Designing an antibody against a bacterial DUF4926 protein

A surface of short strands and glycine-rich loop, where histidines and charged side chains lie among small hydrophobic ones, poses an awkward problem: a binder must cover the greasy parts without stranding the polar groups. Such was the site on this bacterial DUF4926 domain-containing protein. All structures and binding effects described here were computed, not measured.

Target sequence: MSIKEHDCVVLTADLPKEGLKAGDVGTVVHIHGGGVAYEIEFMTFAGKTIAVATVEASDVRPVGERDVSHVRELASAFAGSRCSF

Starting antibody Fv: VH: QVQLVQSGAEVKKPGASVKVSCKASGYTFTNSDIHWVRQAPGQGLEWMGTIYPGSGNTNYAQKFQGRVSMTRDTSTSTVYMELSSLRYEDTAVYYCARDKTGYDSDGTYIDYPAFAYWGQGTLVTVSS VL: QSVLTQPASVSGSPGQSITISCTGTSSDVRYLNFLSWYQQHPGKAPKLMIYEASKRPSGVSSRFSGSKSGNTASLTISGLQAEDEADYYCFSYLSVKSQVFGGGTKLTVL

Here is the predicted structure of the unmutated complex.
């Protein structure tokens, strides 16, 4: 409800097309229609953008005071391949 | 200030495609949604879809899914709406409109939570 | 998806107040928080009159006001004038893919 541009938000649903999972954290870069959806940038800790996705408000929540950071390693796109920048 | 200037009227045959342009000026192009809305003669307004020029992401009304394509060119601050497999009932005035709530790139709050700015409209006529 | 229902026409005399309704079919009334009203004169693009159900943009006369109750939004025009004769549309959305205009209301000033 009070999500603003530049807030960190947590996915509450998977985004399979983007290879993202519930629990992944992103940054709001744009608000659609006064808060019906958000444009969210998801990045690795190394600073590489994974995706910029449009996410319905019902599929995100603000980062809470009880959230603890941890890491999820992205699945390889190809056997033996590495992401390039 | 804020302007949305659309391409000129088009006459097309059934089965053809049309591509309408909407050039934006007077604001940071990549910070606002652009919507496409059409109006058939004597009829009401019909929302077709939206594009966010910052990412290029689009969302289309179900009725137009598969026939509409919205794109943008950030170097010219222009969005495009292409409608394919045209039918007689696609005869309409096509509008682009700006919608934005949030902060501009210079930190100024933009309070346009709905369509405050519209293009002049583009008449597309489908006739044999 | 929700359909927004408006009366096809309303009429009033100069100086009177009139109200145009916009009623959704959804039990989820959150769409009213994003509802906007547009005025359209013949041959012209629509003009935003009310946003977020009740807020008036700069440059819109205070004769125009918006309200909501239950699943219905209302546009009220007080002190009706000849130039208010136009088509009026409500618009709202529940999701980025579920955005819709009402069918429109022709206001006639007698």
């Amino acid at each position: 409800m009070s999500i603003k541009e530049h807030d960190c938000v947590v996915l509450t649903a998977d985004l399979p097309k983007e290879g993202l999972k519930a629990g992944d954290v992103g940054t709001v870069v744009h608000i659609h229609g006064g808060g019906v959806a958000y444009e969210i940038e998801f990045m690795t800790f190394a600073g590489k953008t994974i995706a910029v996705a449009t996410v319905e408000a019902s599929d995100v929540r603000p980062v809470g005071e009880r959230d603890v950071s941890h890491v999820r390693e992205l699945a390889s796109a190809f056997a033996g391949s590495r992401c390039s920048f | 200030q804020v302007q949305l200037v659309q391409s000129g009227a088009e006459v097309k045959k059934p089965g053809a495609s049309v591509k309408v342009s909407c050039k934006a000026s007077g604001y940071t192009f990549t910070n606002s949604d652009i919507h496409w809305v059409r109006q058939a003669p004597g009829q009401g307004l019909e929302w077709m879809g939206t594009i966010y020029p910052g990412s290029g992401n689009t969302n289309y009304a179900q009725k137009f899914q598969g026939r509409v394509s919205m794109t943008r060119d950030t170097s010219t601050s222009t969005v495009y709406m292409e409608l394919s497999s045209l039918r007689y009932e696609d005869t309409a005035v096509y509008y682009c409109a700006r919608d934005k709530t949030g902060y501009d790139s210079d930190g100024t709050y933009i309070d346009y939570p709905a369509f405050a700015y519209w293009g002049q409209g583009t008449l597309v006529t489908v006739s044999s | 998806q929700s359909v927004l229902t408006q009366p096809a026409s309303v009429s009033g005399s100069p100086g009177q107040s009139i109200t145009i309704s916009c009623t959704g079919t959804s039990s989820d009334v959150r769409y009213l928080n994003f509802l906007s009203w547009y005025q359209q004169h013949p041959g012209k693009a629509p003009k935003l009159m009310i946003y977020e159900a009740s807020k008036r943009p700069s440059g819109v006369s205070s004769r125009f006001s918006g309200s909501k109750s239950g699943n219905t939004a209302s546009l009220t025009i007080s002190g009706l004038q000849a130039e208010d004769e136009a088509d009026y549309y409500c618009f709202s959305y529940l999701s980025v893919k579920s955005q819709v205009f009402g069918g429109g209301t022709k206001l006639t000033v007698l």

Numbering runs sequentially along each chain. Antibody residues are marked heavy or light, and the rest belong to the target. Each design was made from the best so far, the incumbent.

Initially, heavy Asp33 hydrogen-bonded to target His30 and His32, and heavy Tyr52 lay against both histidines and Glu39. Heavy Ser55 and Asn57 hydrogen-bonded to Glu39, while the light chain covered the stretch from Gly33 to Ala37.

The first design, light Phe34Tyr with light Tyr93Leu, tied with the incumbent in predicted binding. The new tyrosine in CDR-L1 still rested on target Gly34 and Val36, and the leucine in CDR-L3 kept Val36 but lost Gly33. Simple hydrophobic cover apparently sufficed here. Neither edit was kept.

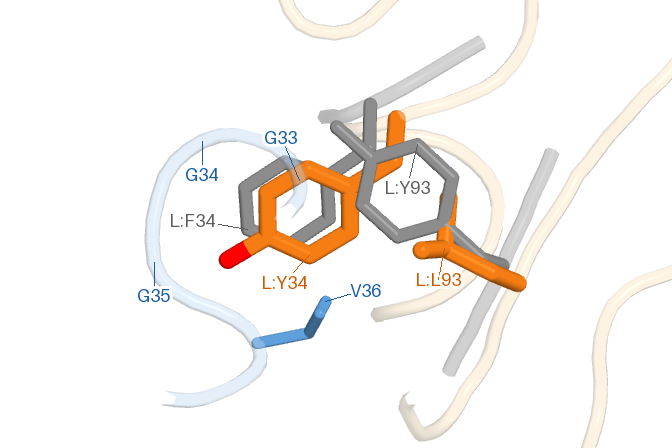
Light Phe34Tyr and Tyr93Leu beside target Gly33 to Val36, with old side chains gray, new ones orange and target residues blue. Each close-up shows one of several predicted models, with close polar atoms joined by dashes; only those that persist from model to model count as bonds in the text.

All told, heavy Asp99Leu with light Tyr93Trp was predicted to bind more strongly, and became the incumbent. The larger indole reached target His32 as well as Gly33 and Val36, while heavy 99 only grazed Gly33 before and after. Heavy Asp111 gained hydrogen bonds to His30 and the Gly34 backbone, though some packing elsewhere lapsed. Either the broader ring or removal of a charge from CDR-H3 could have helped.

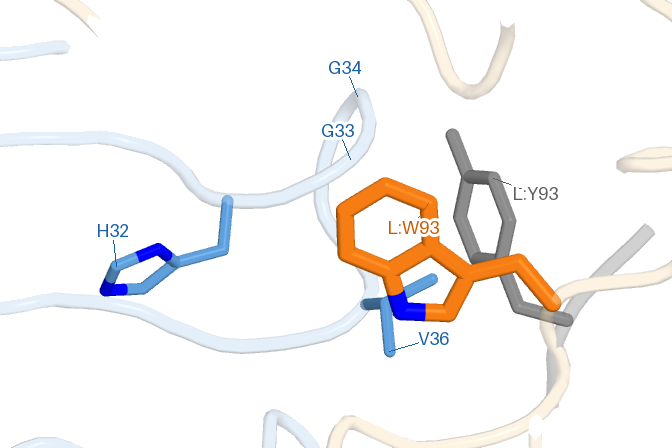
Light Tyr93Trp with target His32, Gly33, Gly34 and Val36.

Next came heavy Tyr52Trp, heavy Ser55Gly and light Ser95Thr, with predicted binding about equal to the incumbent's. In CDR-H2, the tryptophan exchanged target His32 for Val29 and hydrogen-bonded to His30, while glycine gave up the serine's hold on Glu39 and Val52. The threonine settled against Glu56, but heavy Asn57 and Asp111 each lost a hydrogen bond. Gains and losses perhaps cancelled, and the incumbent stayed.

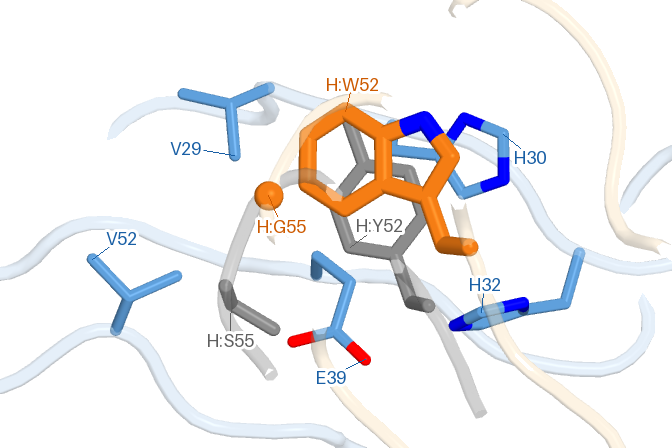
Heavy Tyr52Trp and Ser55Gly near target Val29, His30, His32, Glu39 and Val52.

Against the incumbent, heavy Tyr52Gly, Asn57Ser and Asp111Gly fared far worse in predicted binding. The complex could not be modelled reliably. The edits removed the ring covering the histidines, shortened a partner of Glu39 and deleted the carboxylate bonded to His30, so several supports probably failed together.

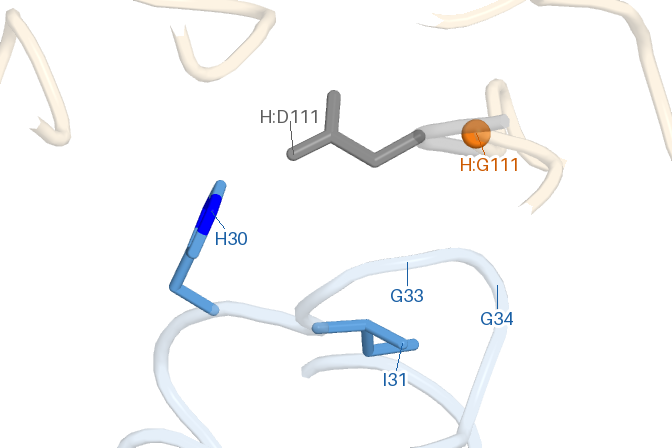
Heavy Asp111Gly with target His30, Ile31, Gly33 and Gly34.

The design with light Val29Asp, Leu94Lys and Val96Ser was predicted to bind more weakly. Serine replaced the valine's packing against target Glu56 with hydrogen bonds, and the other two positions stayed clear of the target. Exposed hydrogen bonds may have gained little over water, or the new charges may have unsettled the loops.

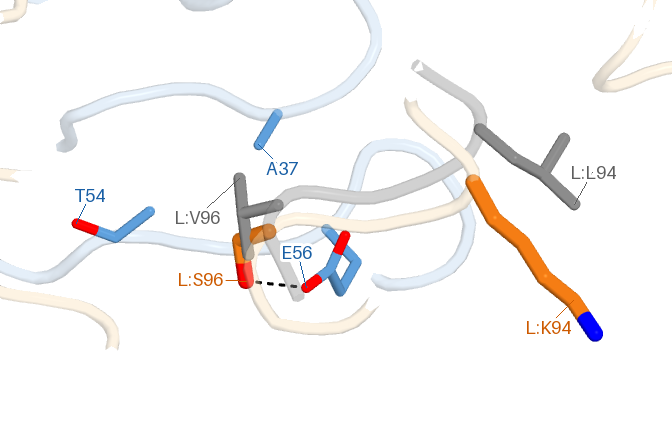
Light Val96Ser and Leu94Lys, shown with target Ala37, Thr54 and Glu56.

Heavy Ser55Tyr, heavy Thr108Asp and light Phe34Tyr followed, with weaker predicted binding than the incumbent. The aspartate turned packing against target Lys4 into a salt bridge, and light 34 stayed on Val36. Heavy Tyr55 lay on Val29 and Val52 but abandoned Glu39. Since glycine had shed that same hydrogen bond in a tied design, its loss is an incomplete explanation; the ring's bulk may have mattered.

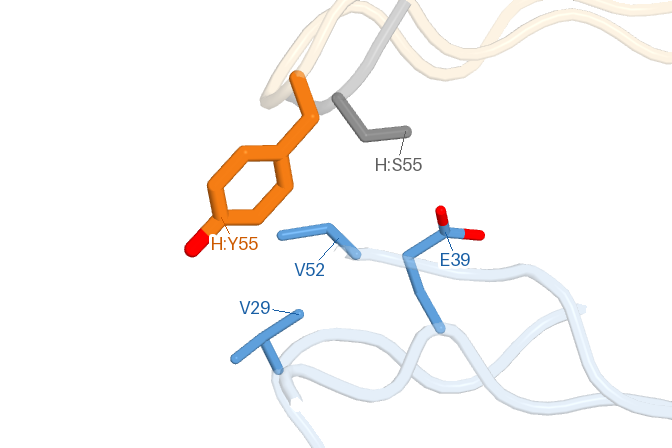
Heavy Ser55Tyr near target Val29, Glu39 and Val52.

For heavy Ser32Thr, heavy Asp33Asn and light Trp93Ser, the predicted advantage lay overwhelmingly with the incumbent. No dependable binding geometry emerged. Heavy Ser32 had only brushed His30, making the other edits likelier causes: asparagine neutralized the histidines' acidic partner, and serine could hardly replace the indole over His32, Gly33 and Val36.

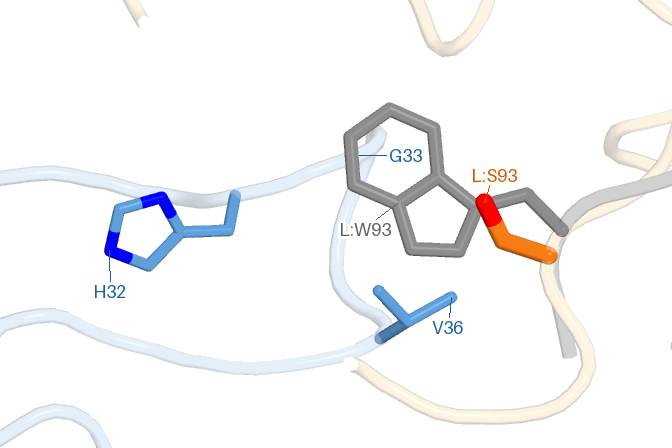
Light Trp93Ser with target His32, Gly33 and Val36.

Taken together, heavy Asn31Asp, heavy Pro113Leu and light Trp93Tyr strengthened predicted binding and were carried forward. The restored tyrosine gave up target His32 and Gly33 but kept Val36 and now hydrogen-bonded to Glu56, a good use of a ring with a polar tip. Heavy 113 still sat against Gly33, and heavy 31 remained at the edge of His30. Evidently the indole was dispensable, though no single edit could be credited.

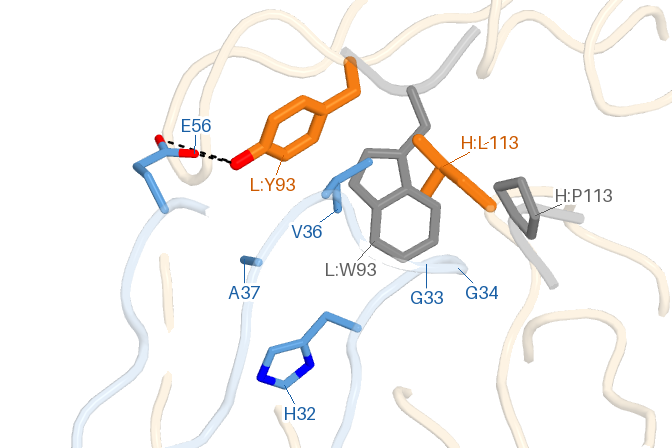
Light Trp93Tyr and heavy Pro113Leu near target His32, Gly33, Val36 and Glu56.

Heavy Asp106Ser, heavy Tyr112Asp and light Tyr93Leu were evaluated next, and predicted binding fell far below the incumbent's. Serine lost the salt bridge to target Lys4, leucine kept Val36 but could not bond to Glu56, and heavy Asp112 pressed a charged residue against Gly33. Leucine had been tolerated in the first design, so the cause probably lay in the heavy edits or the tyrosine's newly acquired bond.

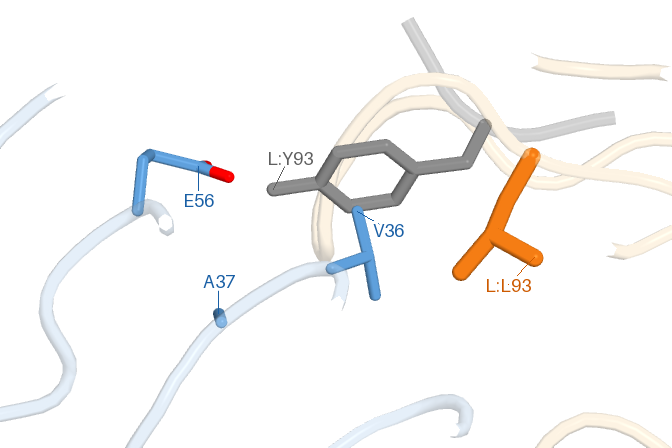
Light Tyr93Leu with target Val36, Ala37 and Glu56.

Heavy Asp33Ile with heavy Asn59Tyr lost to the incumbent by a wide predicted margin. The antibody found no convincing placement. Isoleucine cannot hydrogen-bond to the histidines as aspartate had, which seems the likeliest reason, although a bulky tyrosine where asparagine had skimmed Thr54 might also have interfered.

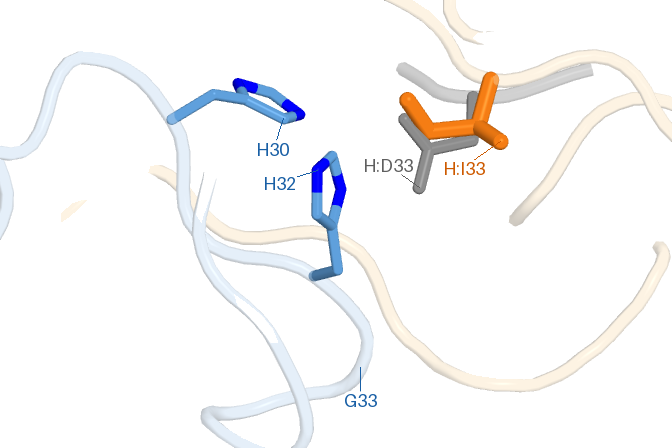
Heavy Asp33Ile beside target His30, His32 and Gly33.

Overall, heavy Leu99Met, heavy Ile110Leu and light Ser95Asn gave a weaker predicted binder. Heavy 110 moved into closer contact with target Ile31, heavy 99 drifted from Gly33, and light 95 remained marginal. Although heavy Asp111 gained a bond to Gly33, heavy Asp33 lost its bond to His30 and light Val96 its packing on Glu56. These conservative edits may have shifted the loops at the expense of better contacts.

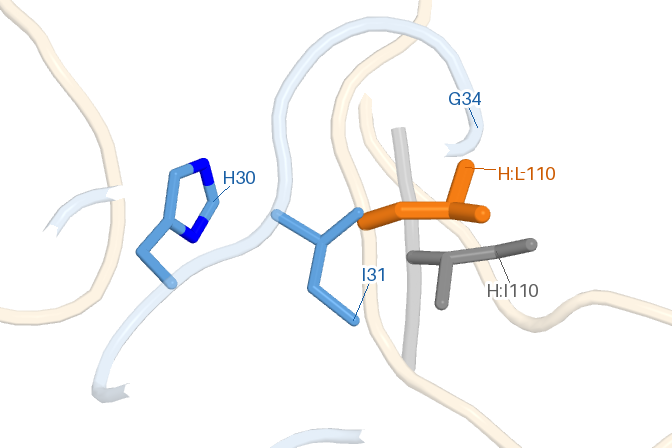
Heavy Ile110Leu with target His30, Ile31 and Gly34.

Then came heavy Tyr52Asp, Asn57Asp and Tyr109Ala, expected to bind far more weakly than the incumbent. The docking was too uncertain to read contacts from. Heavy Tyr109 had scarcely reached Glu5, but the other edits replaced an aromatic cover and a hydrogen-bond donor with carboxylates beside Glu39, presumably inviting repulsion.

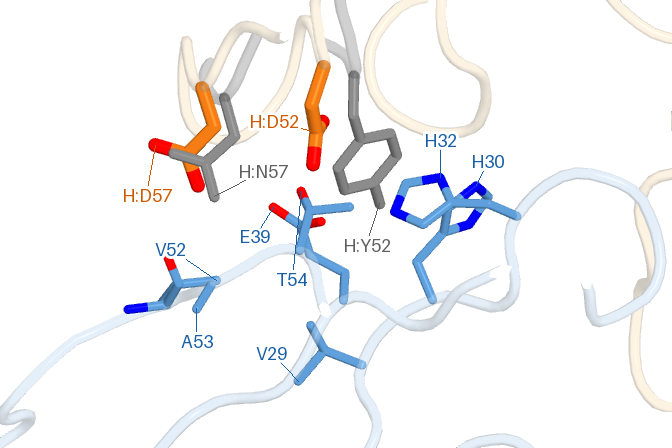
Heavy Asn57Asp and Tyr52Asp, laid onto the earlier design's pose, near target His30, His32, Glu39 and Val52.

With heavy Asp104Tyr, heavy Tyr112Gly and light Ser95His, the prediction strongly favored the incumbent. The new tyrosine packed against target Lys4 and Ile31 and bonded to the Ile3 backbone, but forfeited the salt bridge to Lys4. The histidine leaned on Glu56, whose bond to light Tyr93 disappeared. Heavy 112 remained peripheral, though glycine may have loosened CDR-H3. Added packing apparently could not offset these losses.

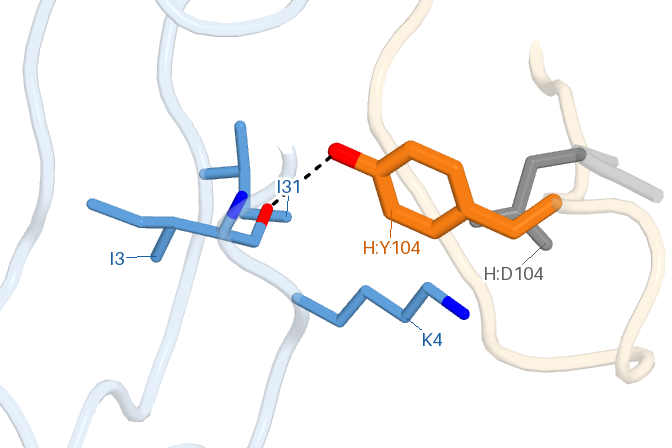
Heavy Asp104Tyr with target Ile3, Lys4 and Ile31.

The design pairing heavy Leu113Pro with light Val29Pro was computed to bind more weakly. Heavy 113 still contacted Gly33 and light 29 stayed off the target, so the contacts offered little explanation. Proline restricts the backbone and lacks an amide hydrogen, which could have mattered in either loop.

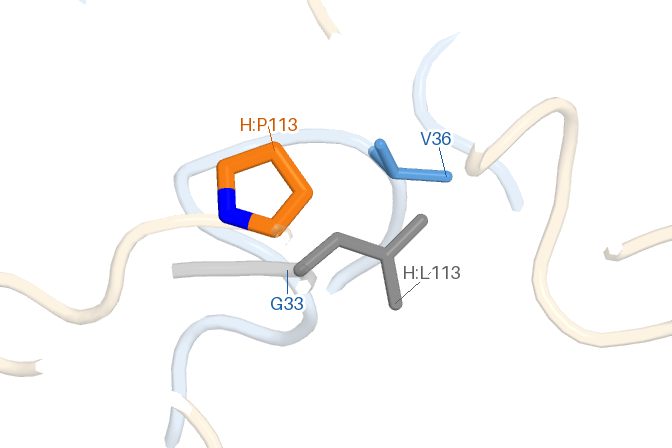
Heavy Leu113Pro near target Gly33 and Val36.

Heavy Ser32His, heavy Lys100Phe and light Asn33Asp were tried together, giving stronger predicted binding and a new incumbent. Heavy 32 only brushed target His30 before and after, and neither other position held a steady contact; the lysine's initial salt bridge to Glu5 had already gone. The benefit was presumably indirect, perhaps through loop shape or overall charge.

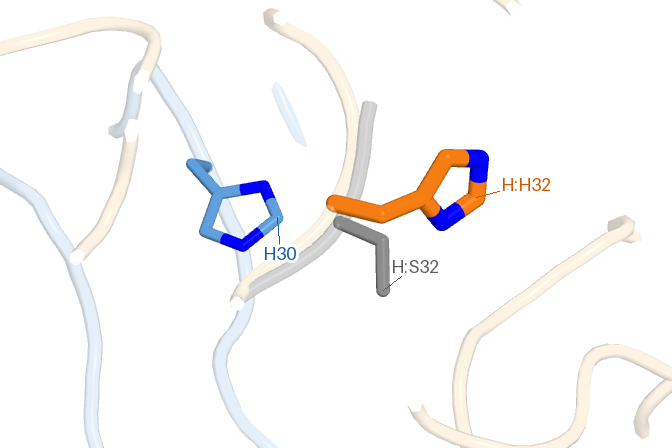
Heavy Ser32His beside target His30.

Heavy Asp33Gln with heavy Tyr52Asn fell far short of the incumbent in predicted binding. No trustworthy complex resulted. Both amides can hydrogen-bond, but they probably could not reproduce the compact carboxylate and flat ring that had jointly engaged the target's histidines.

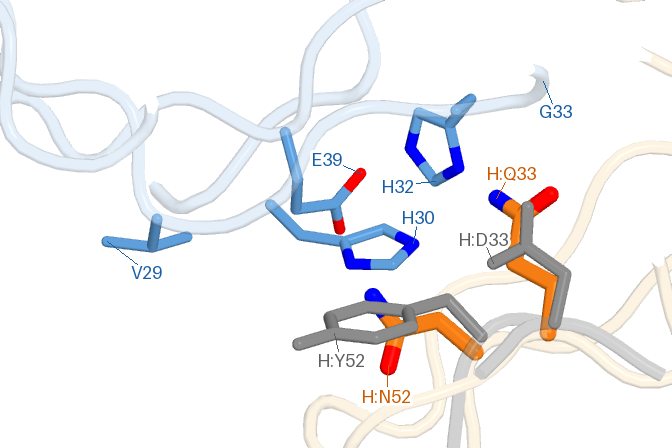
Heavy Tyr52Asn and Asp33Gln, laid onto the earlier design's pose, near target His30, His32 and Glu39.

On balance, heavy Asp33Glu with light Ser95Ala and Val96Ile was predicted to bind more weakly. Glutamate kept target His32 but traded His30 for the Gly33 backbone, suggesting that it was too long to bridge the histidines. The isoleucine retained Glu56 and added Thr54, while light 95 stayed marginal. Light Lys97 also came near target Lys17, a possible repulsion.

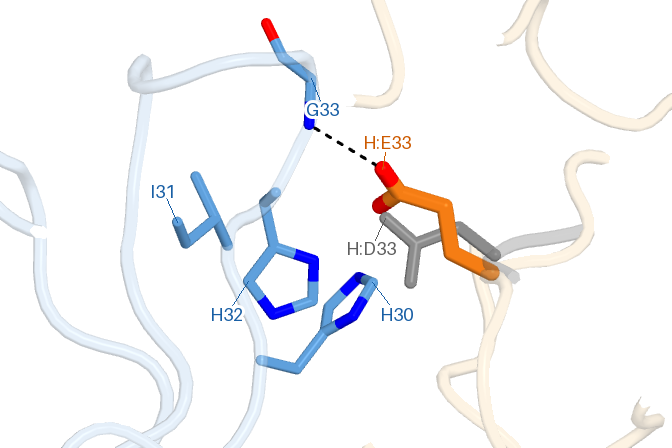
Heavy Asp33Glu with target His30, Ile31, His32 and Gly33.

The best design overall therefore carried heavy Asn31Asp, Ser32His, Asp99Leu, Lys100Phe and Pro113Leu, plus light Asn33Asp, with light 93 back at tyrosine. It was predicted to bind far more strongly than the start, although its modelled interface was only moderately certain.

Final sequence: VH: QVQLVQSGAEVKKPGASVKVSCKASGYTFTDHDIHWVRQAPGQGLEWMGTIYPGSGNTNYAQKFQGRVSMTRDTSTSTVYMELSSLRYEDTAVYYCARLFTGYDSDGTYIDYLAFAYWGQGTLVTVSS VL: QSVLTQPASVSGSPGQSITISCTGTSSDVRYLDFLSWYQQHPGKAPKLMIYEASKRPSGVSSRFSGSKSGNTASLTISGLQAEDEADYYCFSYLSVKSQVFGGGTKLTVL

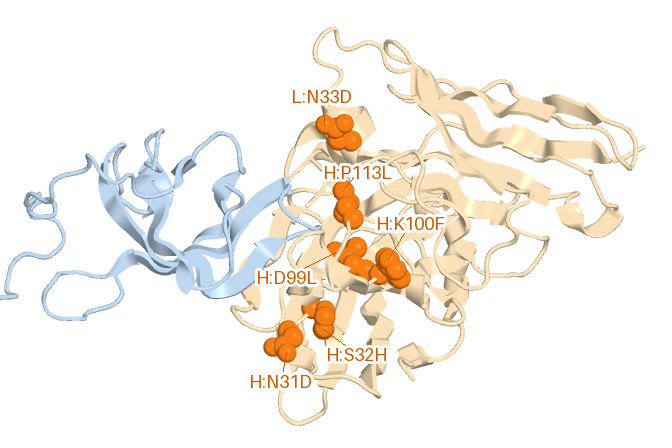
The final complex, with the target pale blue, the antibody pale orange and side chains differing from the start as orange spheres.

For this target, the predictions favor aspartate at heavy 33 to bridge His30 and His32, an aromatic ring at heavy 52 to cover that area, and neutral donors at heavy 55 and 57 for Glu39. They favor aspartates at heavy 104 and 106 for Lys4, with heavy Asp111 and Leu113 pairing backbone to backbone with Gly34 and Gly33. On the light chain, they favor phenylalanine at 34 against Val36, tyrosine at 93 to span Val36 and Glu56, and valine at 96 against Glu56.

They argue against neutralizing or lengthening heavy 33, shrinking heavy 52, placing acids beside Glu39 and surrendering the Lys4 salt bridges. Because every design combined edits, these preferences remain inferences, best supported at heavy 33 and 52, where they recurred across several designs.